# Fitting a minibinder to a DUF1795 domain

How does a small protein cover a patch of greasy side chains without stranding the polar groups around it? That is the problem posed by this site on a DUF1795 domain-containing protein from Cyanobacteriota, where strands and a helix set leucine, isoleucine and aromatic rings beside glutamines and charged residues.

Target sequence: MNAPSNWNTYRNPRYSFEFPYPSNWQALPMPENLDGQVFRDPQNPTLEIRGWAKLLETAVSPTTGVNSSSLETQSPTSKGDEIALSQQQNFTTNQGFRGKMQVEIGTQISSMKLTLSQGQVVYNWQGQSQSENFADYYRFFYEIASQYRIPTPEDN

Starting binder: DEDEDFSDEEKEFLEFIEVIAEFARELIKKLRKGGGFSKEAVKKMLKTIIKMAIKFLKSFFEKD

The binder has 64 residues, with two helices joined by a loop. Every structure here is a model, and every verdict on binding comes from computation, not measurement. Each round mutates the running best and is compared with it.

## Round 1: M52N

What happens when a methionine in the binder's second helix becomes asparagine?

Prediction: The design ranks lower. Met52 rests against the target's Ile105, Phe134, Ala135 and Tyr138, bridging strand and helix. With Asn52, the binder cannot be placed reliably. A short polar amide is probably a poor filler for this largely nonpolar space.

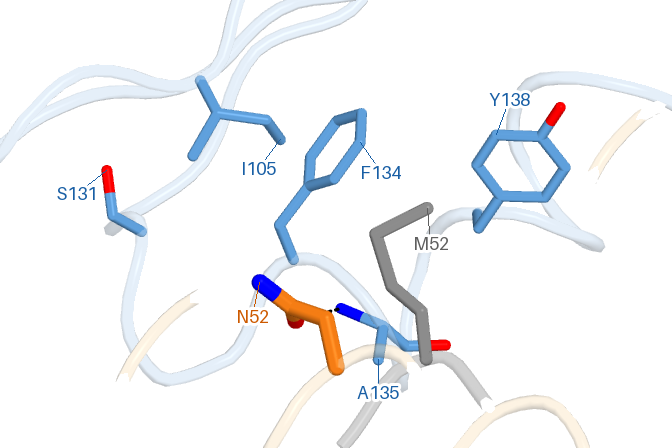
M52N near the target's Ile105, Phe134, Ala135 and Tyr138, with the old side chain gray, the new one orange and target residues blue. Each close-up shows one of several predicted models, with close polar atoms joined by dashes; the discussion ignores those that don't recur across predictions.

## Round 2: E15R

Does reversing a charge on the first helix matter?

Prediction: The rank holds about level. Glu15 has no lasting partner, whereas Arg15 reaches the target's Gln89 and hydrogen-bonds to Tyr142. Meanwhile, binder Lys44 loses touch with target Thr107. The starting design stays.

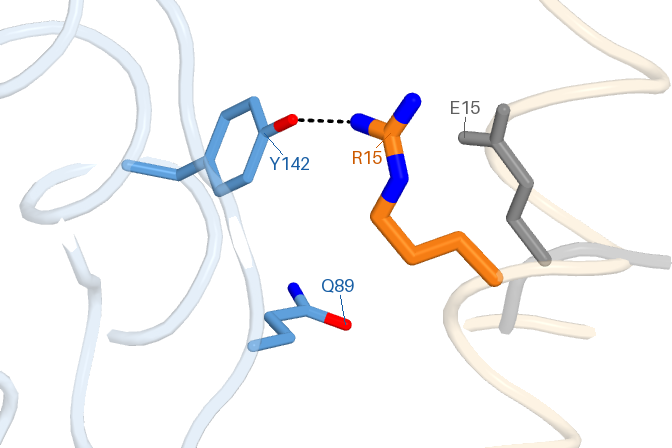
E15R beside the target's Gln89 and Tyr142.

## Round 3: F23S + K44R + F61L

What follows from shrinking two phenylalanines and exchanging lysine for arginine?

Prediction: Predicted affinity is essentially unchanged. Phe23, on the first helix, covers the target's Leu85, Ser86, Gln87, Val103 and Ile105, and serine only grazes part of that patch. On the second helix, Arg44 adds a hydrogen bond to the target's Thr107 backbone, while position 61 stays out of contact. New contacts, including binder Val19 with target Val103, may offset the missing ring. None of these mutations is kept.

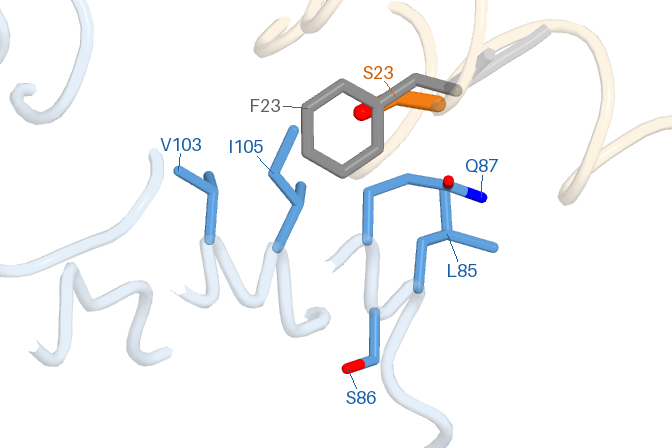
F23S over the target's Leu85, Gln87, Val103 and Ile105.

## Round 4: L27K + F37L + K51R

How does the binder take one mutation in each helix and one in the loop?

Prediction: It ranks far lower. Originally, Leu27 meets the target's Leu85, Phe37 meets Ile83, and Lys51 hydrogen-bonds to the Glu132 backbone. The variant has no dependable placement. Putting a charge against leucine looks costly, but this round cannot separate the three mutations.

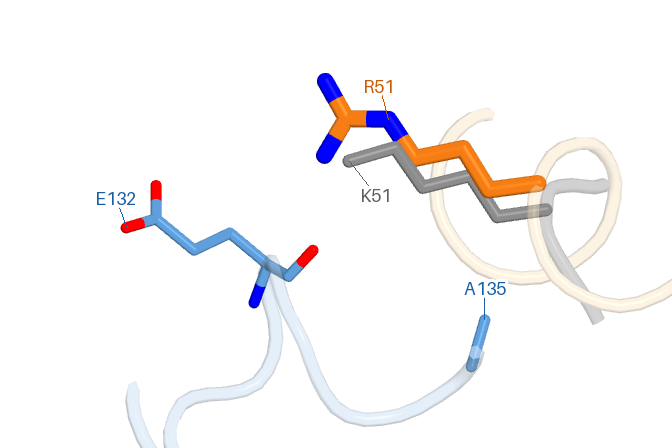
K51R, overlaid on the earlier design's pose, near the target's Glu132 and Ala135.

## Round 5: F37Y

What does a hydroxyl on the loop's phenylalanine do?

Prediction: It is expected neither to help nor to hurt. Phe37 leans on the target's Ile83, while Tyr37 finds no consistent partner. That contact seems dispensable here, and the starting design remains the running best.

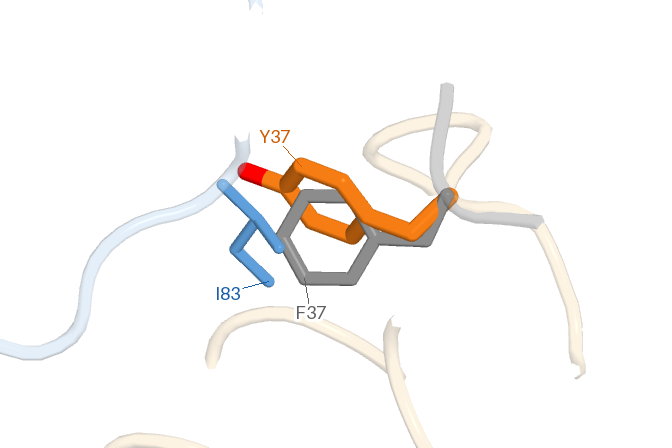
F37Y next to the target's Ile83.

## Round 6: F16N

And if a phenylalanine on the first helix becomes asparagine?

Prediction: The mutation is predicted to boost binding greatly. Phe16 has no persistent target contact, and Asn16 only brushes the target's Tyr138. Elsewhere, binder Lys55 now nestles against its salt-bridge partner, target Asp136. These small changes do not explain so large a gain, though removing an unpartnered ring might let the helices seat better. F16N joins the running best.

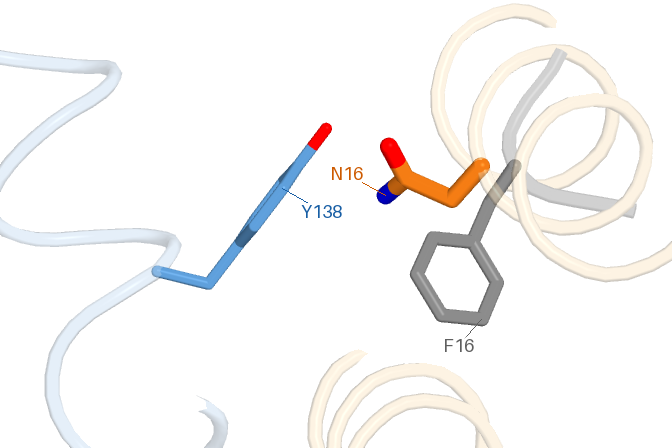
F16N near the target's Tyr138.

## Round 7: V19L

What does one more carbon do, a turn further along that helix?

Prediction: Predicted affinity rises. Val19 only skims the target's Gln87, Gln89 and Tyr138, whereas leucine settles against all three. Binder Glu26 also gains a hydrogen bond to target Gln87. Leucine's longer reach plausibly closes a gap, and it generally suits a helix better than valine does. V19L is carried forward.

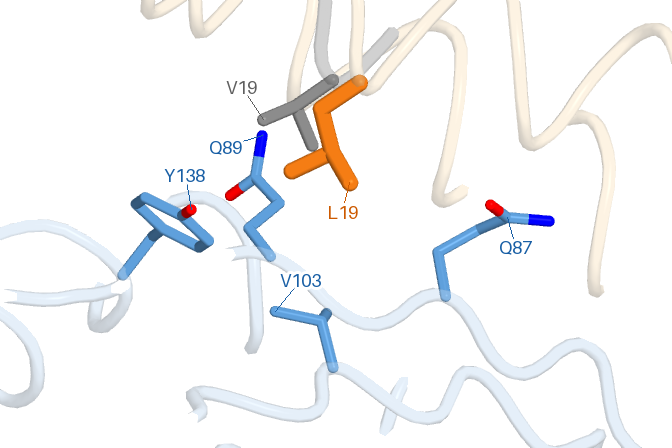
V19L among the target's Gln87, Gln89, Val103 and Tyr138.

## Round 8: E26D + K44D + M45L

What comes of two aspartates and a leucine, spread across both helices?

Prediction: The variant ranks about the same. The shorter Asp26 keeps a hydrogen bond to the target's Ser86 backbone but loses the one to Gln87. Asp44 still touches target Thr107 despite the reversed charge. Leu45 adds the target's Ile83 and Gly106 to methionine's contacts, and binder Ser38 and Ala41 engage target Glu82. Gains and losses may cancel, and the running best stands.

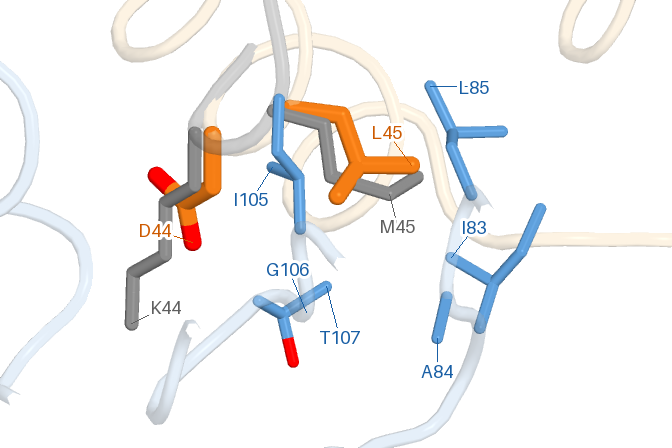
M45L and K44D near the target's Ile83, Leu85, Ile105 and Thr107.

## Round 9: A41L

How does a larger side chain fare early in the second helix?

Prediction: It is expected to hurt. Ala41 scarcely reaches the target's Thr107, while leucine presses on Asp81, Glu82, Ile83 and Thr107. Binder Lys44 loses its own contact with Thr107. More contact is not necessarily better: leucine may crowd this spot or shield the two acids from water. Alanine stays.

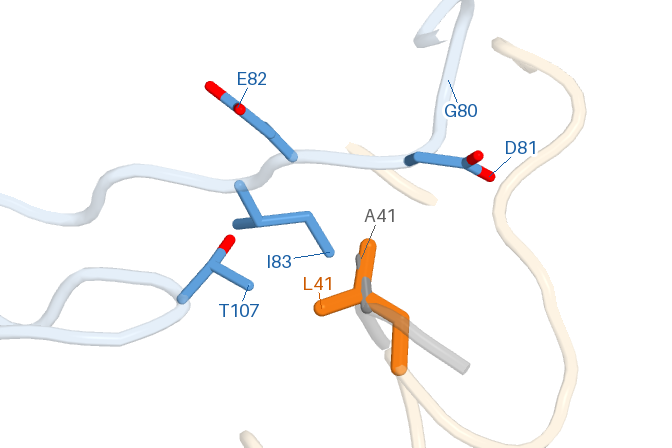
A41L beside the target's Asp81, Glu82, Ile83 and Thr107.

## Round 10: K51H

What if histidine replaces a lysine midway along the second helix?

Prediction: The rank hardly moves. Lys51 donates a hydrogen bond to the target's Glu132 backbone, whereas histidine makes only glancing contact with Glu132 and Ala135. The bond apparently contributes little, perhaps because water competes for it. The mutation is not adopted.

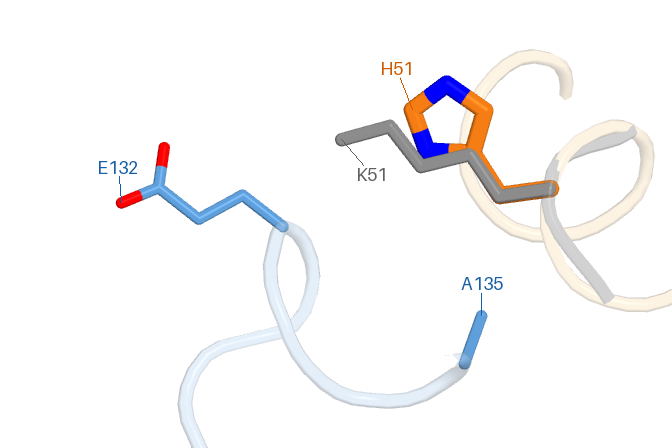
K51H near the target's Glu132 and Ala135.

## Round 11: F37Y + E40K + M45V

What happens when the loop tyrosine comes with two mutations in the second helix?

Prediction: This design is superior by the score. Tyr37 retains the contact with the target's Ile83, and position 40 has no regular partner as either residue. Val45 keeps methionine's contacts with target Leu85, Ile105 and Thr107 and adds Ile83.

Nearby, binder Ser38 forms a backbone-to-backbone hydrogen bond with target Gly80, and binder Ala41 meets target Asp81 and Ile83. Binder Ser59 loses its bond to target Arg139. Compact valine may let the loop region sit closer, but no single mutation can claim the gain. All three enter the running best.

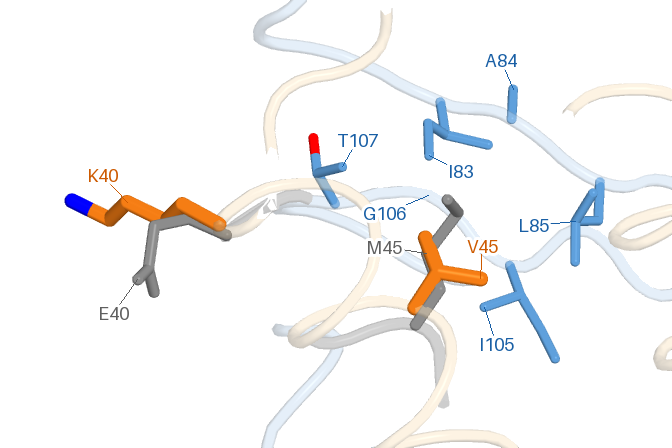
M45V and E40K, with the target's Ile83, Leu85, Ile105 and Thr107.

## Round 12: E22M + E26I + F56M

What is the effect of two nonpolar replacements for glutamate, together with methionine for phenylalanine?

Prediction: Predicted affinity falls. Met22 still touches the target's Gln87, and Met56 still touches Tyr138. Ile26 keeps the contact with target Leu85 but cannot make glutamate's hydrogen bonds to the Ser86 backbone and Gln87. Losing those bonds is a plausible cause, although the other mutations may contribute. The set is dropped.

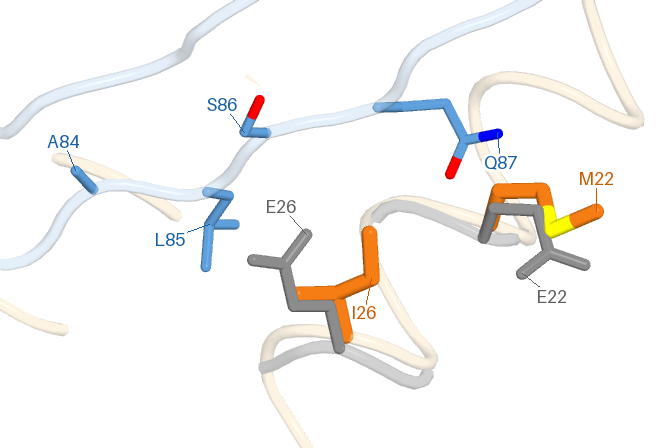
E26I and E22M along the target's Ala84, Leu85, Ser86 and Gln87.

## Round 13: E15R

How does arginine at position 15 behave in the current running best?

Prediction: Binding is predicted to stay much the same. Unlike the unengaged glutamate, Arg15 lies against the target's Gln89, bonds to it through the binder backbone, and hydrogen-bonds to Tyr142. Such peripheral bonds may simply replace bonds to water. Glu15 remains.

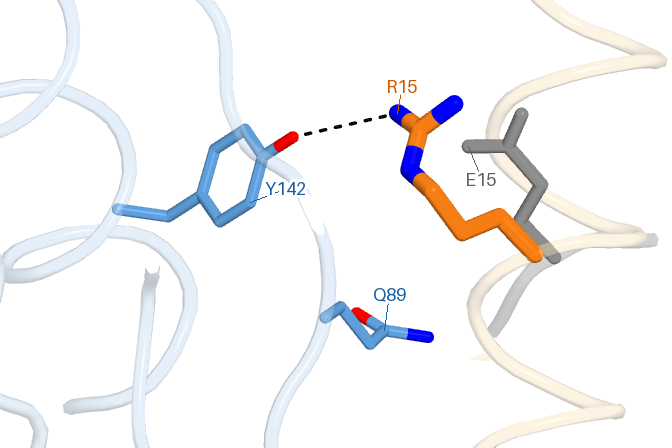
E15R with the target's Gln89 and Tyr142.

## Round 14: E15R + R25K + S59E

And with a lysine on the first helix and an acid on the second added to that arginine?

Prediction: The design ranks level with the running best. None of the three original residues holds on to the target. Now the Arg15 backbone bonds to target Gln89, Lys25 stays free, and Glu59 forms a salt bridge with target Arg139. Exposed ion pairs often yield little net energy, which may apply here. Nothing is carried forward.

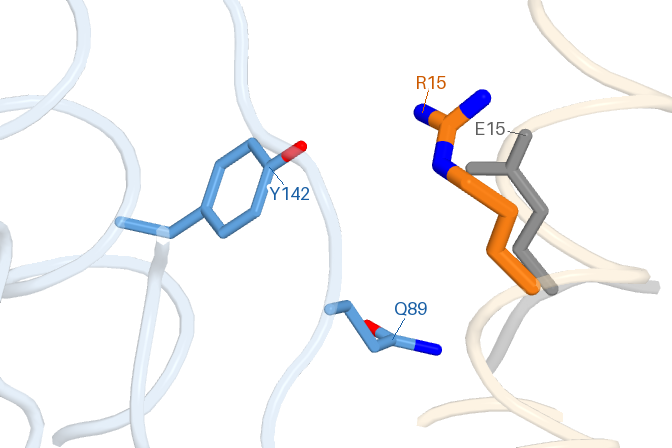
E15R alongside the target's Gln89 and Tyr142.

## Round 15: G35E

What does a loop glycine's replacement by glutamate change?

Prediction: The rank is about the same. Neither residue engages the target consistently, although binder Tyr37 gains a contact with target Gly80. The loop seems to tolerate a side chain here, and the running best keeps glycine.

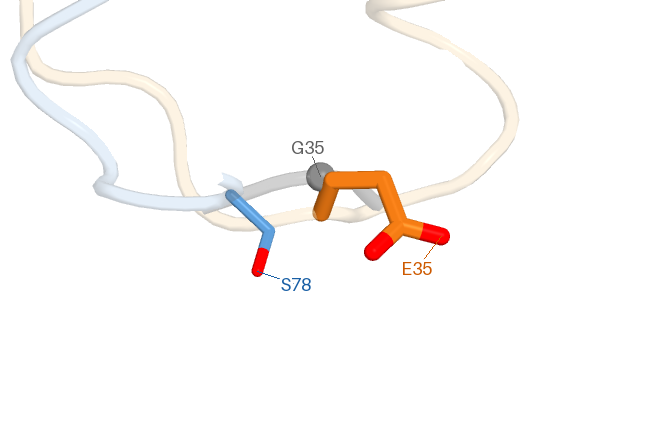
G35E in the vicinity of the target's Ser78.

## Round 16: L27K

What does lysine at position 27 do on its own?

Prediction: It is predicted to diminish binding sharply. Leu27 lies against the target's Leu85, and with lysine the model finds no trustworthy arrangement of the complex. A charge probably disrupts this nonpolar contact, the binder's own helix packing, or both. This mutation could also have been enough to cause the drop in round 4. Leucine stays.

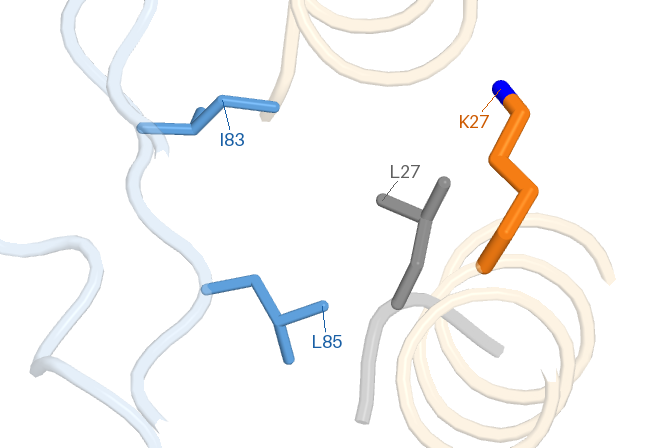
L27K beside the target's Ile83 and Leu85.

## Round 17: T48N + I49Y + K55N

How do two asparagines and a tyrosine fare on the second helix?

Prediction: The variant is far inferior by the score. Thr48 touches the target's Ile105 and Phe134 and bonds to the Ser131 backbone. Asn48 gives up both nonpolar contacts and bonds instead to the target backbone at Gly106 and Thr107. Tyr49 presses on target Ile105, which isoleucine only grazed, and Asn55 trades a salt bridge with target Asp136 for a hydrogen bond.

Binder Ala41 and Val42 also lose target Ile83, and binder Met52 loses target Ala135. Despite new contacts from the first helix, this suggests a poorly seated second helix, with no one mutation identifiable as the cause. The running best is retained.

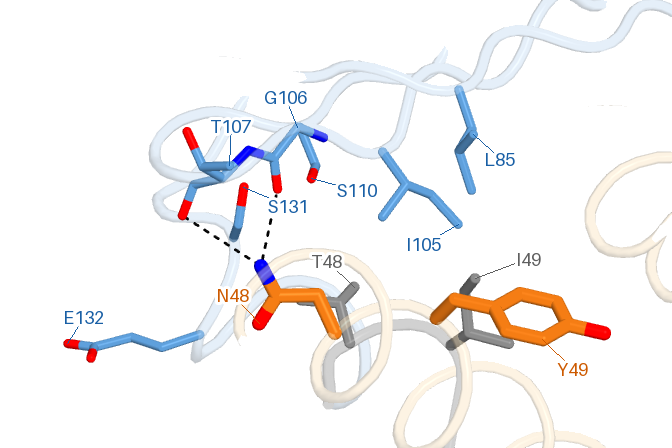
T48N and I49Y near the target's Ile105, Gly106, Thr107 and Ser131.

## What this target wants

The overall best design comes from round 11 and carries F16N + V19L + F37Y + E40K + M45V. It ranks far higher than the start, and its interface is modelled with confidence.

Final binder: DEDEDFSDEEKEFLENIELIAEFARELIKKLRKGGGYSKKAVKKVLKTIIKMAIKFLKSFFEKD

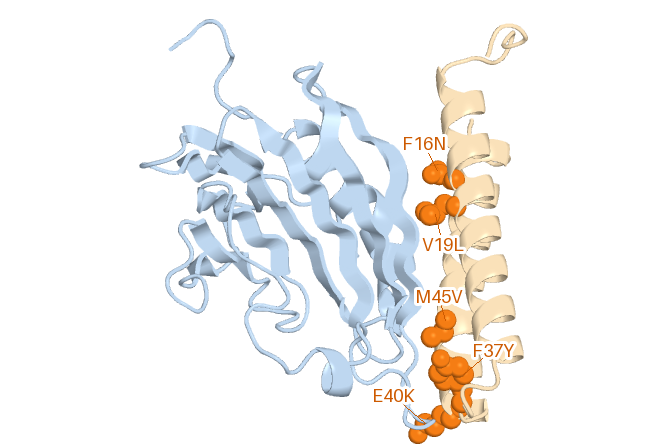
The final complex, with the target pale blue, the binder pale orange and side chains that differ from the start shown as orange spheres.

The predictions favor a nonpolar center. Binder Leu27 covers target Leu85, Met52 spans the target's Ile105, Phe134 and Tyr138, and Leu19 reaches target Gln87 and Tyr138. Binder Phe23 and Val45 also cover the strands, although Phe23 could be replaced without net loss in one combination, and Val45 was tested only alongside other mutations.

Around that center, the predictions favor asparagine over phenylalanine at binder position 16 and a small residue at 41. With less certainty, they support keeping binder Glu26 bonded to the target's Ser86 and Gln87, Thr48 against Ile105 and Phe134, and Lys55 paired with Asp136.

They argue against lysine at binder position 27, asparagine at 52, leucine at 41, and the combined remodelling of 48, 49 and 55. Extra polar contacts at the rim, from binder positions 15 and 59, bring no clear predicted gain.